User: The target is the bacterial copper homeostasis protein CutC homolog: MTITIREAAVDSVEAAKQARRKGANRIELSSHLELGGLTPDTRTIIDTLMAVEDVPVVIMVRPRGGDFAYDDAELQQMQDSLQQIADLGGQYVTFGVVRNHQLDFDAMMLLINHAHELHLEVIMHMAFDHIAQESQQNVMQWLSDHHVKRILTHGGMLETPITDLLSELQTLVNTSPPDLTILPGGGVTVANAQRIANTLGVTEVHGSKIV

The starting binder is a nanobody: QVQLQESGGGLVQAGGSLRLSCAASERDPGTIITGWFRQGPGKEREFAAAIASRGGRTYYADSVKGRFTISRDNDKNTVYLQMNSLKPDDTAVYYCAAKVRRPGGGGLLSRIDYYWGQGTQVTVSS

Here is the predicted structure of the unmutated complex.
């Protein structure tokens, strides 16, 4: 399989510029990657969109580290971030709300509807991996029905090397709805990306060391 | 195609004020946000202030918050930057810029086009 998209996870304007120079085809922009990525501040959003105008920039909407079970105040913070990202010319956002190993359908509906009113495309991130395995197929169909474009997944918890999760990832790829892209990440690097892409039959990969 | 023309730059003493104007050649309904970036001597271009087309929400860099006020006159297709309490560090070429949403091409749902003015010099003497 030819890799057509190498999505670089970055948490600064300088890292975004460097990833683009090294051949990244898409940027995922966060702050605080040591916490798994949080919403970047206004200046970082503006400067990154200006510096890498020629590729998509996916902007993290995540108000805190830890779990993905957000309360009403945190959901309001996420909605405020969606508005800010849209105002600043962002086009792509990533978020996920998961409670008790299930997708929080009400919160996801609220955020997806707001993002679409703002002309933002929505990606689900690795919060997906916290959903009970027996529910993941139903969640993939629900996300596709609500026009989410892509799921970033490790195929399991990050503590397990991605090379031990290829059969799980293969199942997600084989059973995903046609309009939903499965994006492998977490331990995908320039050194192993081609083998993982060949094994899974995918053309898109994600990592902090993907370029 | 939208053209942006800045005016109002000049030389001013520290503590003084200037008002920049950015006139757009036509109203573009795809405009998302209009604002100013600045580039000081030996520095990279940086964001200063912006105003969203819908809702009029404003955004400021921390270095100018409280001193600069951005506003818009839709009838004149003009965005203004009122700069008060100017400091020598505010010395820069100020560029007006607009982000405009266009129908997508090549498989994108939409794209963002950037339009830039030619810049206006602001010099703040000590």
């Amino acid at each position: 399989m030819t890799i057509t998209i190498r999505e670089a996870a970055v948490d600064s304007v300088e890292a975004a510029k460097q990833a683009r120079r090294k051949g990244a085809n898409r940027i995922e922009l966060s702050s605080h990657l040591e916490l798994g990525g949080l919403t970047p501040d206004t200046r970082t959003i503006i400067d990154t969109l200006m510096a890498v105008e020629d590729v998509p920039v996916v902007i993290m909407v995540r108000p805190r580290g830890g779990d993905f079970a957000y309360d009403d105040a945190e959901l309001q913070q996420m909605q405020d971030s969606l508005q800010q990202i849209a105002d600043l010319g962002g086009q792509y956002v990533t978020f996920g709300v998961v409670r008790n190993h299930q997708l929080d359908f009400d919160a996801m509906m609220l955020l997806i509807n707001h993002a679409h009113e703002l002309h933002l495309e929505v990606i689900m991130h690795m919060a997906f991996d916290h959903i009970a395995q027996e529910s993941q197929q139903n969640v993939m169909q629900w996300l596709s029905d609500h026009h989410v474009k892509r799921i970033l997944t490790h195929g399991g918890m990050l503590e397990t090397p991605i090379t031990d999760l290829l059969s799980e990832l293969q199942t997600l790829v084989n059973t995903s709805p046609p309009d939903l892209t499965i994006l492998p990440g977490g331990g995908v690097t320039v050194a192993n990306a081609q083998r993982i892409a060949n094994t899974l039959g995918v053309t898109e990969v994600h990592g902090s060391k993907i370029v | 195609q939208v053209q942006l023309q800045e005016s109002g730059g000049g030389l001013v003493q520290a503590g003084g004020s200037l008002r920049l104007s950015c006139a757009a050649s036509e109203r573009d309904p795809g405009t998302i946000i209009t604002g100013w970036f600045r580039q000081g001597p030996g520095k990279e271009r940086e964001f200063a202030a912006a105003i969203a087309s819908r809702g009029g929400r404003t955004y400021y860099a921390d270095s100018v918050k409280g001193r600069f006020t951005i506003s818009r006159d839709n009838d004149k297709n003009t965005v203004y930057l009122q700069m008060n309490s100017l400091k020598p560090d505010d010395t820069a070429v100020y560029y007006c810029a607009a982000k405009v949403r266009r129908p997508g091409g090549g498989g994108l749902l939409s794209r963002i086009d950037y339009y830039w003015g030619q810049g206006t010099q602001v010099t703040v003497s000590s």

Where does it sit?

Advisor: Every structure and outcome here is predicted, and none rests on a binding measurement. With residues numbered sequentially along each chain, the nanobody's framework residues F37, F47 and W116 cover I46 and M50 on one target helix. CDR1 and CDR2 meet a second helix around target D87 and L88, while CDR3 extends to target Q91 and E121.

User: Binder S110, in CDR3, hydrogen-bonds to target Q91 through both backbone and side chain. Is S110R predicted to compromise binding relative to the start?

Advisor: No, it roughly matches it. Arginine loses both hydrogen bonds and only grazes target Q91 and Y92, which suggests that serine's bonds add little here. The starting design remains the current lead.

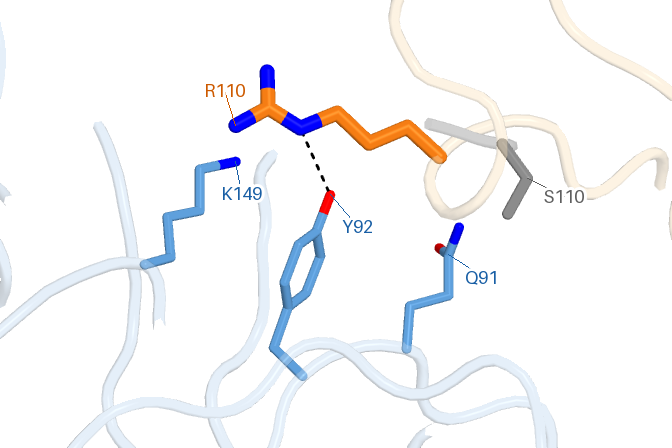
S110R near target Q91, Y92 and K149, with the old side chain in gray, the new one in orange and target residues in blue. Dashes in these pictures mark polar contacts in a single prediction; some don't hold up in repeat predictions, and the text doesn't count them.

User: Binder Y59, in CDR2, lies against target T42, Q84, D87 and L88 and hydrogen-bonds to D87. Classify Y59T as affinity-enhancing, affinity-reducing or neutral in the predictions.

Advisor: It is predicted to be strongly affinity-reducing. The mutant cannot be placed reliably on the target. Threonine keeps a hydroxyl, but is probably too short to reach D87 or cover the same surface.

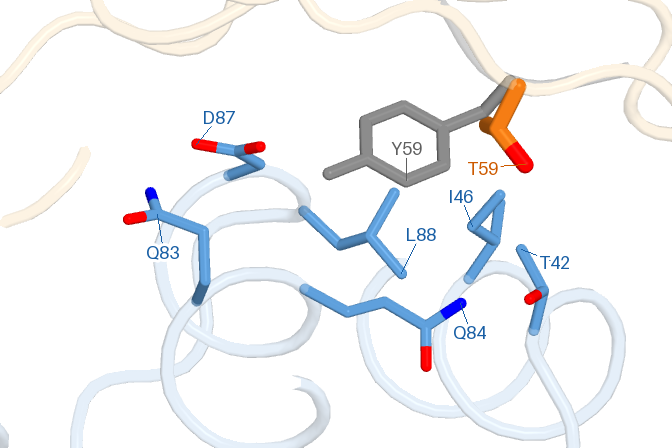
Y59T laid onto the earlier design's pose, beside target T42, Q84, D87 and L88.

User: Binder R111, in CDR3, only brushes target Q91. Does modelled binding get worse or better with R111T?

Advisor: Worse, most likely. No dependable bound arrangement emerges, and arginine's faint contact does not explain the loss.

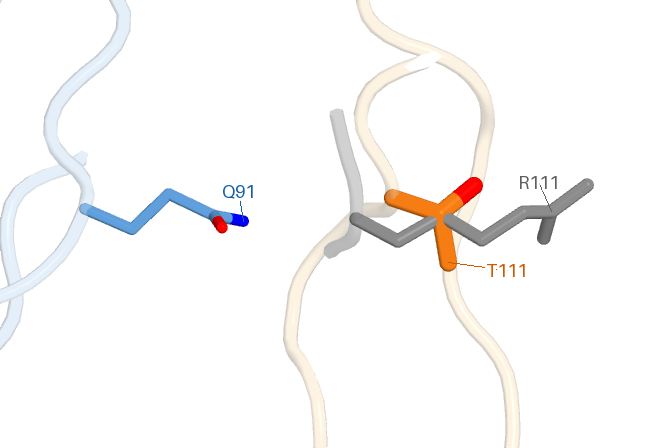
R111T beside target Q91.

User: Back at binder S110, with its two hydrogen bonds to target Q91, what is the expected affinity change for S110F?

Advisor: A large predicted increase, making this mutant the current lead. Phenylalanine keeps the backbone bond and rests against Q91. Binder L109 gains its own backbone bond to Q91, while binder I33 loses its packing against target L88. The ring may help seat this stretch of CDR3 in this particular design.

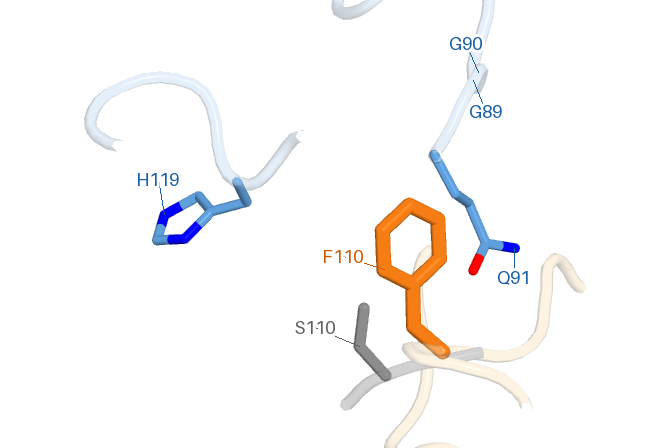
S110F with target G89, G90, Q91 and H119.

User: Binder L109, in CDR3, now makes backbone hydrogen bonds to target Q91 and Y92 and contacts both, along with E121. Tell me if L109P compromises predicted binding.

Advisor: Yes, it comes out weaker than the current lead. Proline keeps only the E121 contact, and binder Y114 comes away from target M50. Proline has no backbone NH and restricts the chain's shape, which probably disrupts the pairing with the target.

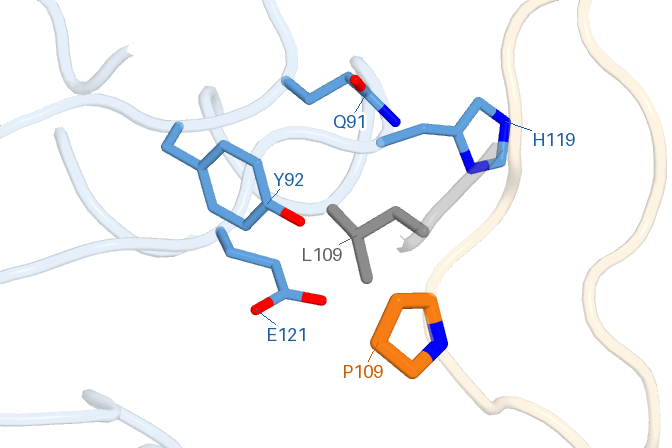
L109P with target Q91, Y92 and E121.

User: Binder F110 leans on target Q91 and bonds to it through the backbone. Does F110P compromise binding relative to the current lead?

Advisor: Yes, the predicted loss is large. Proline retains the backbone bond but not the packing. Binder L109 loses its bonds to target Q91 and Y92, and binder L108 leaves target P56. New contacts from binder I32 and I33 to target G89 and L88, respectively, do not compensate. The likely cause is distortion of the neighbouring loop.

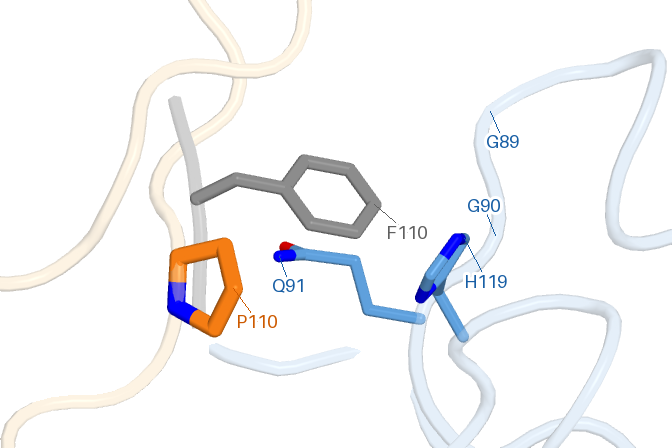
F110P with target G89, G90, Q91 and H119.

User: Binder A52, in CDR2, sits against target D87. Is A52G affinity-enhancing, affinity-reducing or neutral?

Advisor: Sharply affinity-reducing, by prediction, with no trustworthy placement on the target. Glycine removes the methyl group and frees the backbone, so it may both leave a gap and loosen CDR2.

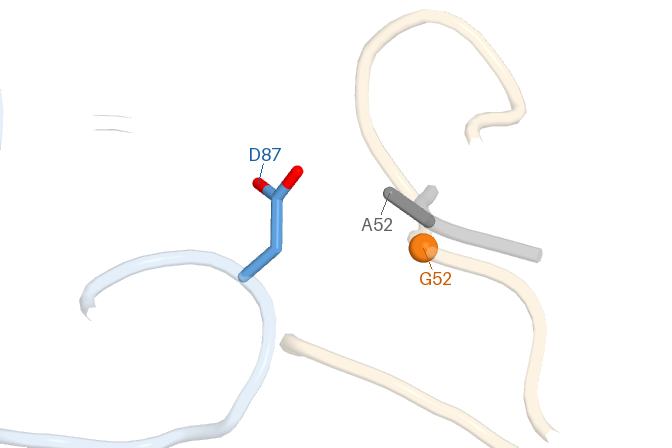
A52G beside target D87.

User: Binder K99, in CDR3, hydrogen-bonds to the backbone of target L88. Does binding get worse or better with K99I?

Advisor: Much better, according to the prediction, so K99I joins S110F in the current lead. Isoleucine trades the hydrogen bond for contact with target I46. Binder E44 also gains a salt bridge to target K17, and binder F47 gains contact with target R43 and a backbone bond to target D47. Burying a charge beside hydrophobic residues is costly, so removing lysine plausibly lets this face settle more comfortably.

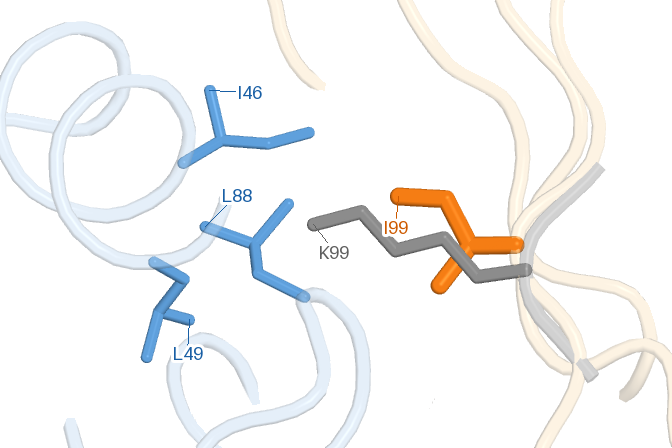
K99I with target I46, L49 and L88.

User: With binder I99 touching target I46, what is the expected affinity change for I99V?

Advisor: None to speak of, and the current lead keeps I99. The shorter valine makes no consistent target contact. That suggests the earlier gain owes more to removing lysine than to touching I46.

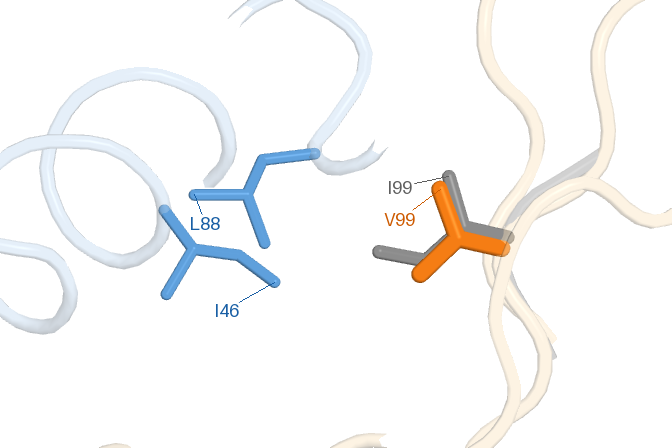
I99V with target I46 and L88.

User: Binder I33, in CDR1, now just skims target D87 and L88. Tell me if I33P compromises binding.

Advisor: Yes, modelled binding is compromised. Proline has no lasting target contact, and binder L109 loses its bond and packing with target Q91. Binder Y59, F110 and I112 gain contacts with target L88, H119 and Q91, respectively, and binder D62 moves away from the like-charged target D41. These mixed shifts do not settle the cause, though proline may strain the backbone.

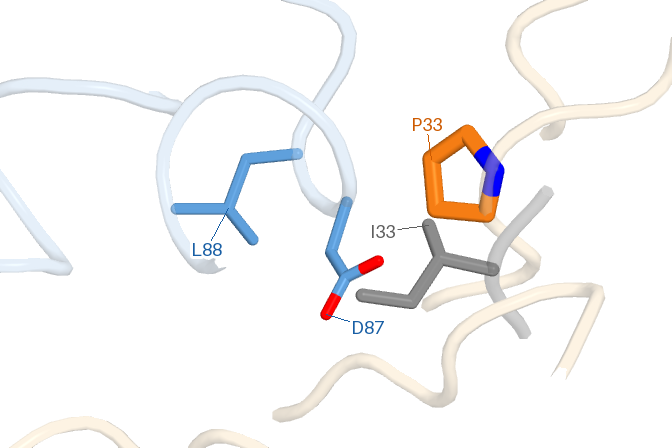
I33P with target D87 and L88.

User: Binder Y59 currently contacts target T42, Q84 and D87 and hydrogen-bonds to D87. How would you classify Y59D?

Advisor: As heavily affinity-reducing in the predictions. The mutant has no well-defined position on the target. Aspartate removes the ring and brings a negative charge toward D87, probably adding repulsion to the lost packing.

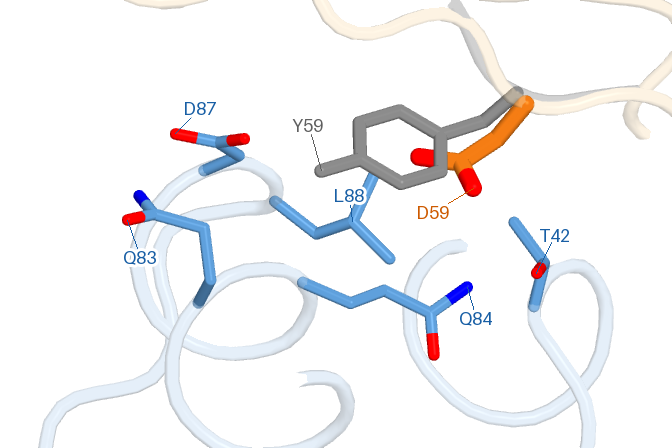
Y59D laid onto the earlier design's pose, beside target T42, Q84, D87 and L88.

User: Binder F110 still has its packing and backbone bond with target Q91. Is computed binding worse or better with F110Y?

Advisor: Most likely neither, so F110 stays. Tyrosine makes the same contacts, and its added hydroxyl appears to bring neither a useful bond nor a clash.

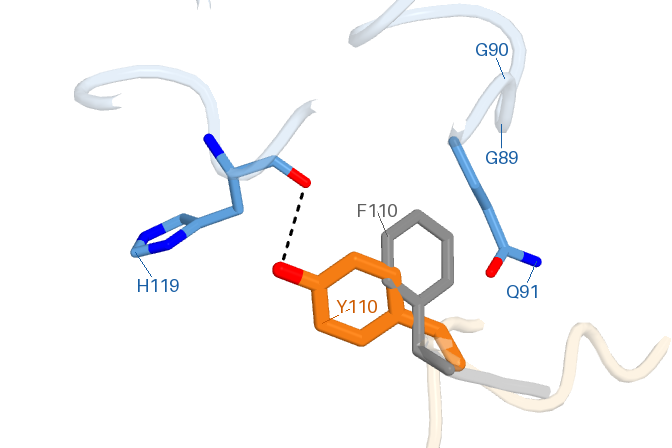
F110Y with target G89, G90, Q91 and H119.

User: Returning to binder I33 and its light touch on target D87 and L88, what is the expected affinity change for I33A?

Advisor: A predicted increase, and I33A joins K99I and S110F in the current lead. Alanine only grazes D87, and binder I99 loses its contact with target I46, so the contacts do not explain the gain. A smaller side chain may ease crowding without imposing proline's backbone restrictions.

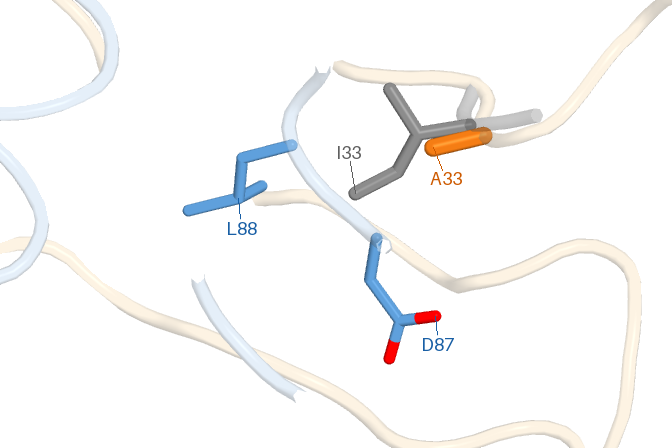
I33A with target D87 and L88.

User: Binder Y59 now lies against target Q84, D87 and L88, still hydrogen-bonded to D87. Tell me if Y59R compromises binding.

Advisor: Yes, predicted binding is severely compromised. Arginine touches Q84 and forms a salt bridge with D87, but loses the packing against D87 and L88. A complementary charge on a flexible chain apparently cannot replace the fit of tyrosine.

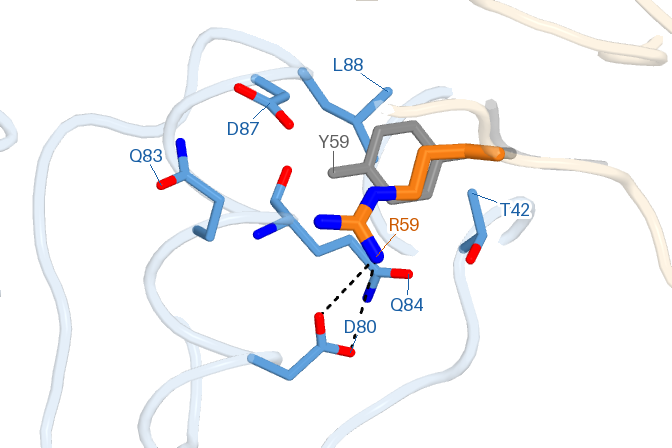
Y59R with target Q83, Q84, D87 and L88.

User: Binder F110 now contacts target H119 as well as Q91, and keeps its backbone bond to Q91. Does reverting it with F110S compromise binding relative to the current lead?

Advisor: No, the two are predicted to be about equal, and F110 is retained. Serine keeps the backbone bond without the packing. Binder L109 loses contact with target Q91, while binder I99 gains contact with target L88. The ring's earlier benefit seems to depend on context, fading once K99I and I33A are present.

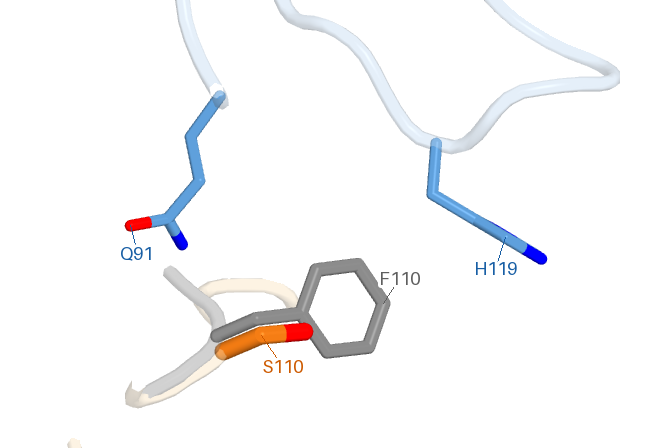
F110S with target Q91 and H119.

User: Binder Y114, in CDR3, rests on target M50. Classify Y114I as enhancing, reducing or neutral for affinity.

Advisor: Reducing, as modelled. Isoleucine still touches M50, so the contacts offer no clear explanation. A flat aromatic ring may suit methionine's polarizable sulfur better than a branched aliphatic chain does.

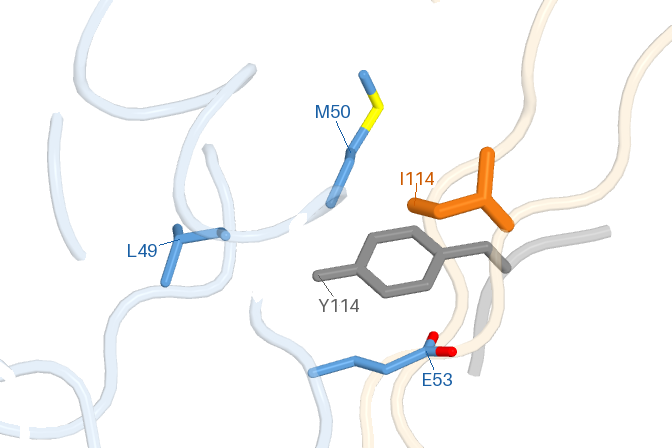
Y114I with target L49, M50 and E53.

User: Binder Y59 covers target Q84, D87 and L88 and hydrogen-bonds to D87. Does binding get worse or better with Y59F?

Advisor: Far worse, the prediction indicates. Phenylalanine preserves all three packing contacts, and binder G107 gains a backbone bond to target Y92, but the hydrogen bond to D87 is gone. Since the side chains differ only by a hydroxyl, that bond is probably a key part of the interface.

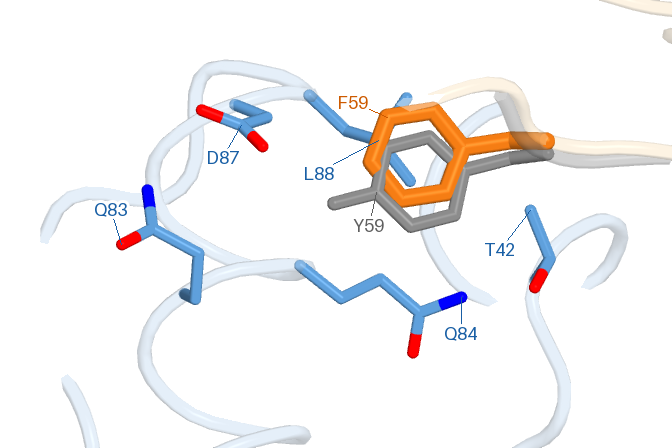
Y59F with target T42, Q84, D87 and L88.

User: Which design comes out best overall?

Advisor: The nanobody carrying I33A, K99I and S110F, which has a confidently modelled interface and is predicted to bind far better than the start.

Its sequence is: QVQLQESGGGLVQAGGSLRLSCAASERDPGTIATGWFRQGPGKEREFAAAIASRGGRTYYADSVKGRFTISRDNDKNTVYLQMNSLKPDDTAVYYCAAIVRRPGGGGLLFRIDYYWGQGTQVTVSS

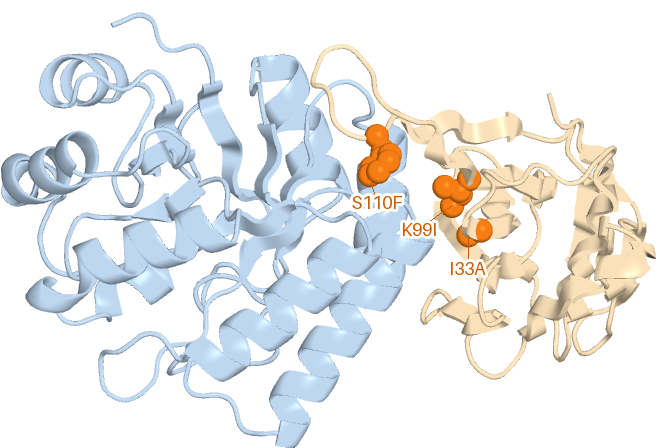
The whole final complex, with the target in pale blue, the binder in pale orange and the side chains changed by I33A, K99I and S110F as orange spheres.

User: What does this target want from a binder?

Advisor: Around target Q83 to L88, the predictions favor tyrosine at binder position 59, supplying both a ring for packing and a hydroxyl for target D87. Binder A52 fits against that same aspartate, and binder R57 forms a salt bridge with it. Nearby, they favor a small alanine at binder position 33 and an uncharged, hydrophobic isoleucine or valine at 99.

Target I46 and M50 are covered by the binder's aromatic F37, F47, Y114 and W116, with salt bridges from binder E46 to target R43 and from binder E44 to target K17. Of these, only Y114 is probed by a change, and tyrosine fares better than isoleucine.

Along target Q91, Y92 and E121, the predictions favor keeping binder L109. Phenylalanine or tyrosine suits position 110, though serine does about as well in the final design. Binder R111 is worth keeping despite its slight contact.

The predictions argue against proline at binder positions 33, 109 and 110, glycine at 52, lysine at 99, and every replacement tried for Y59.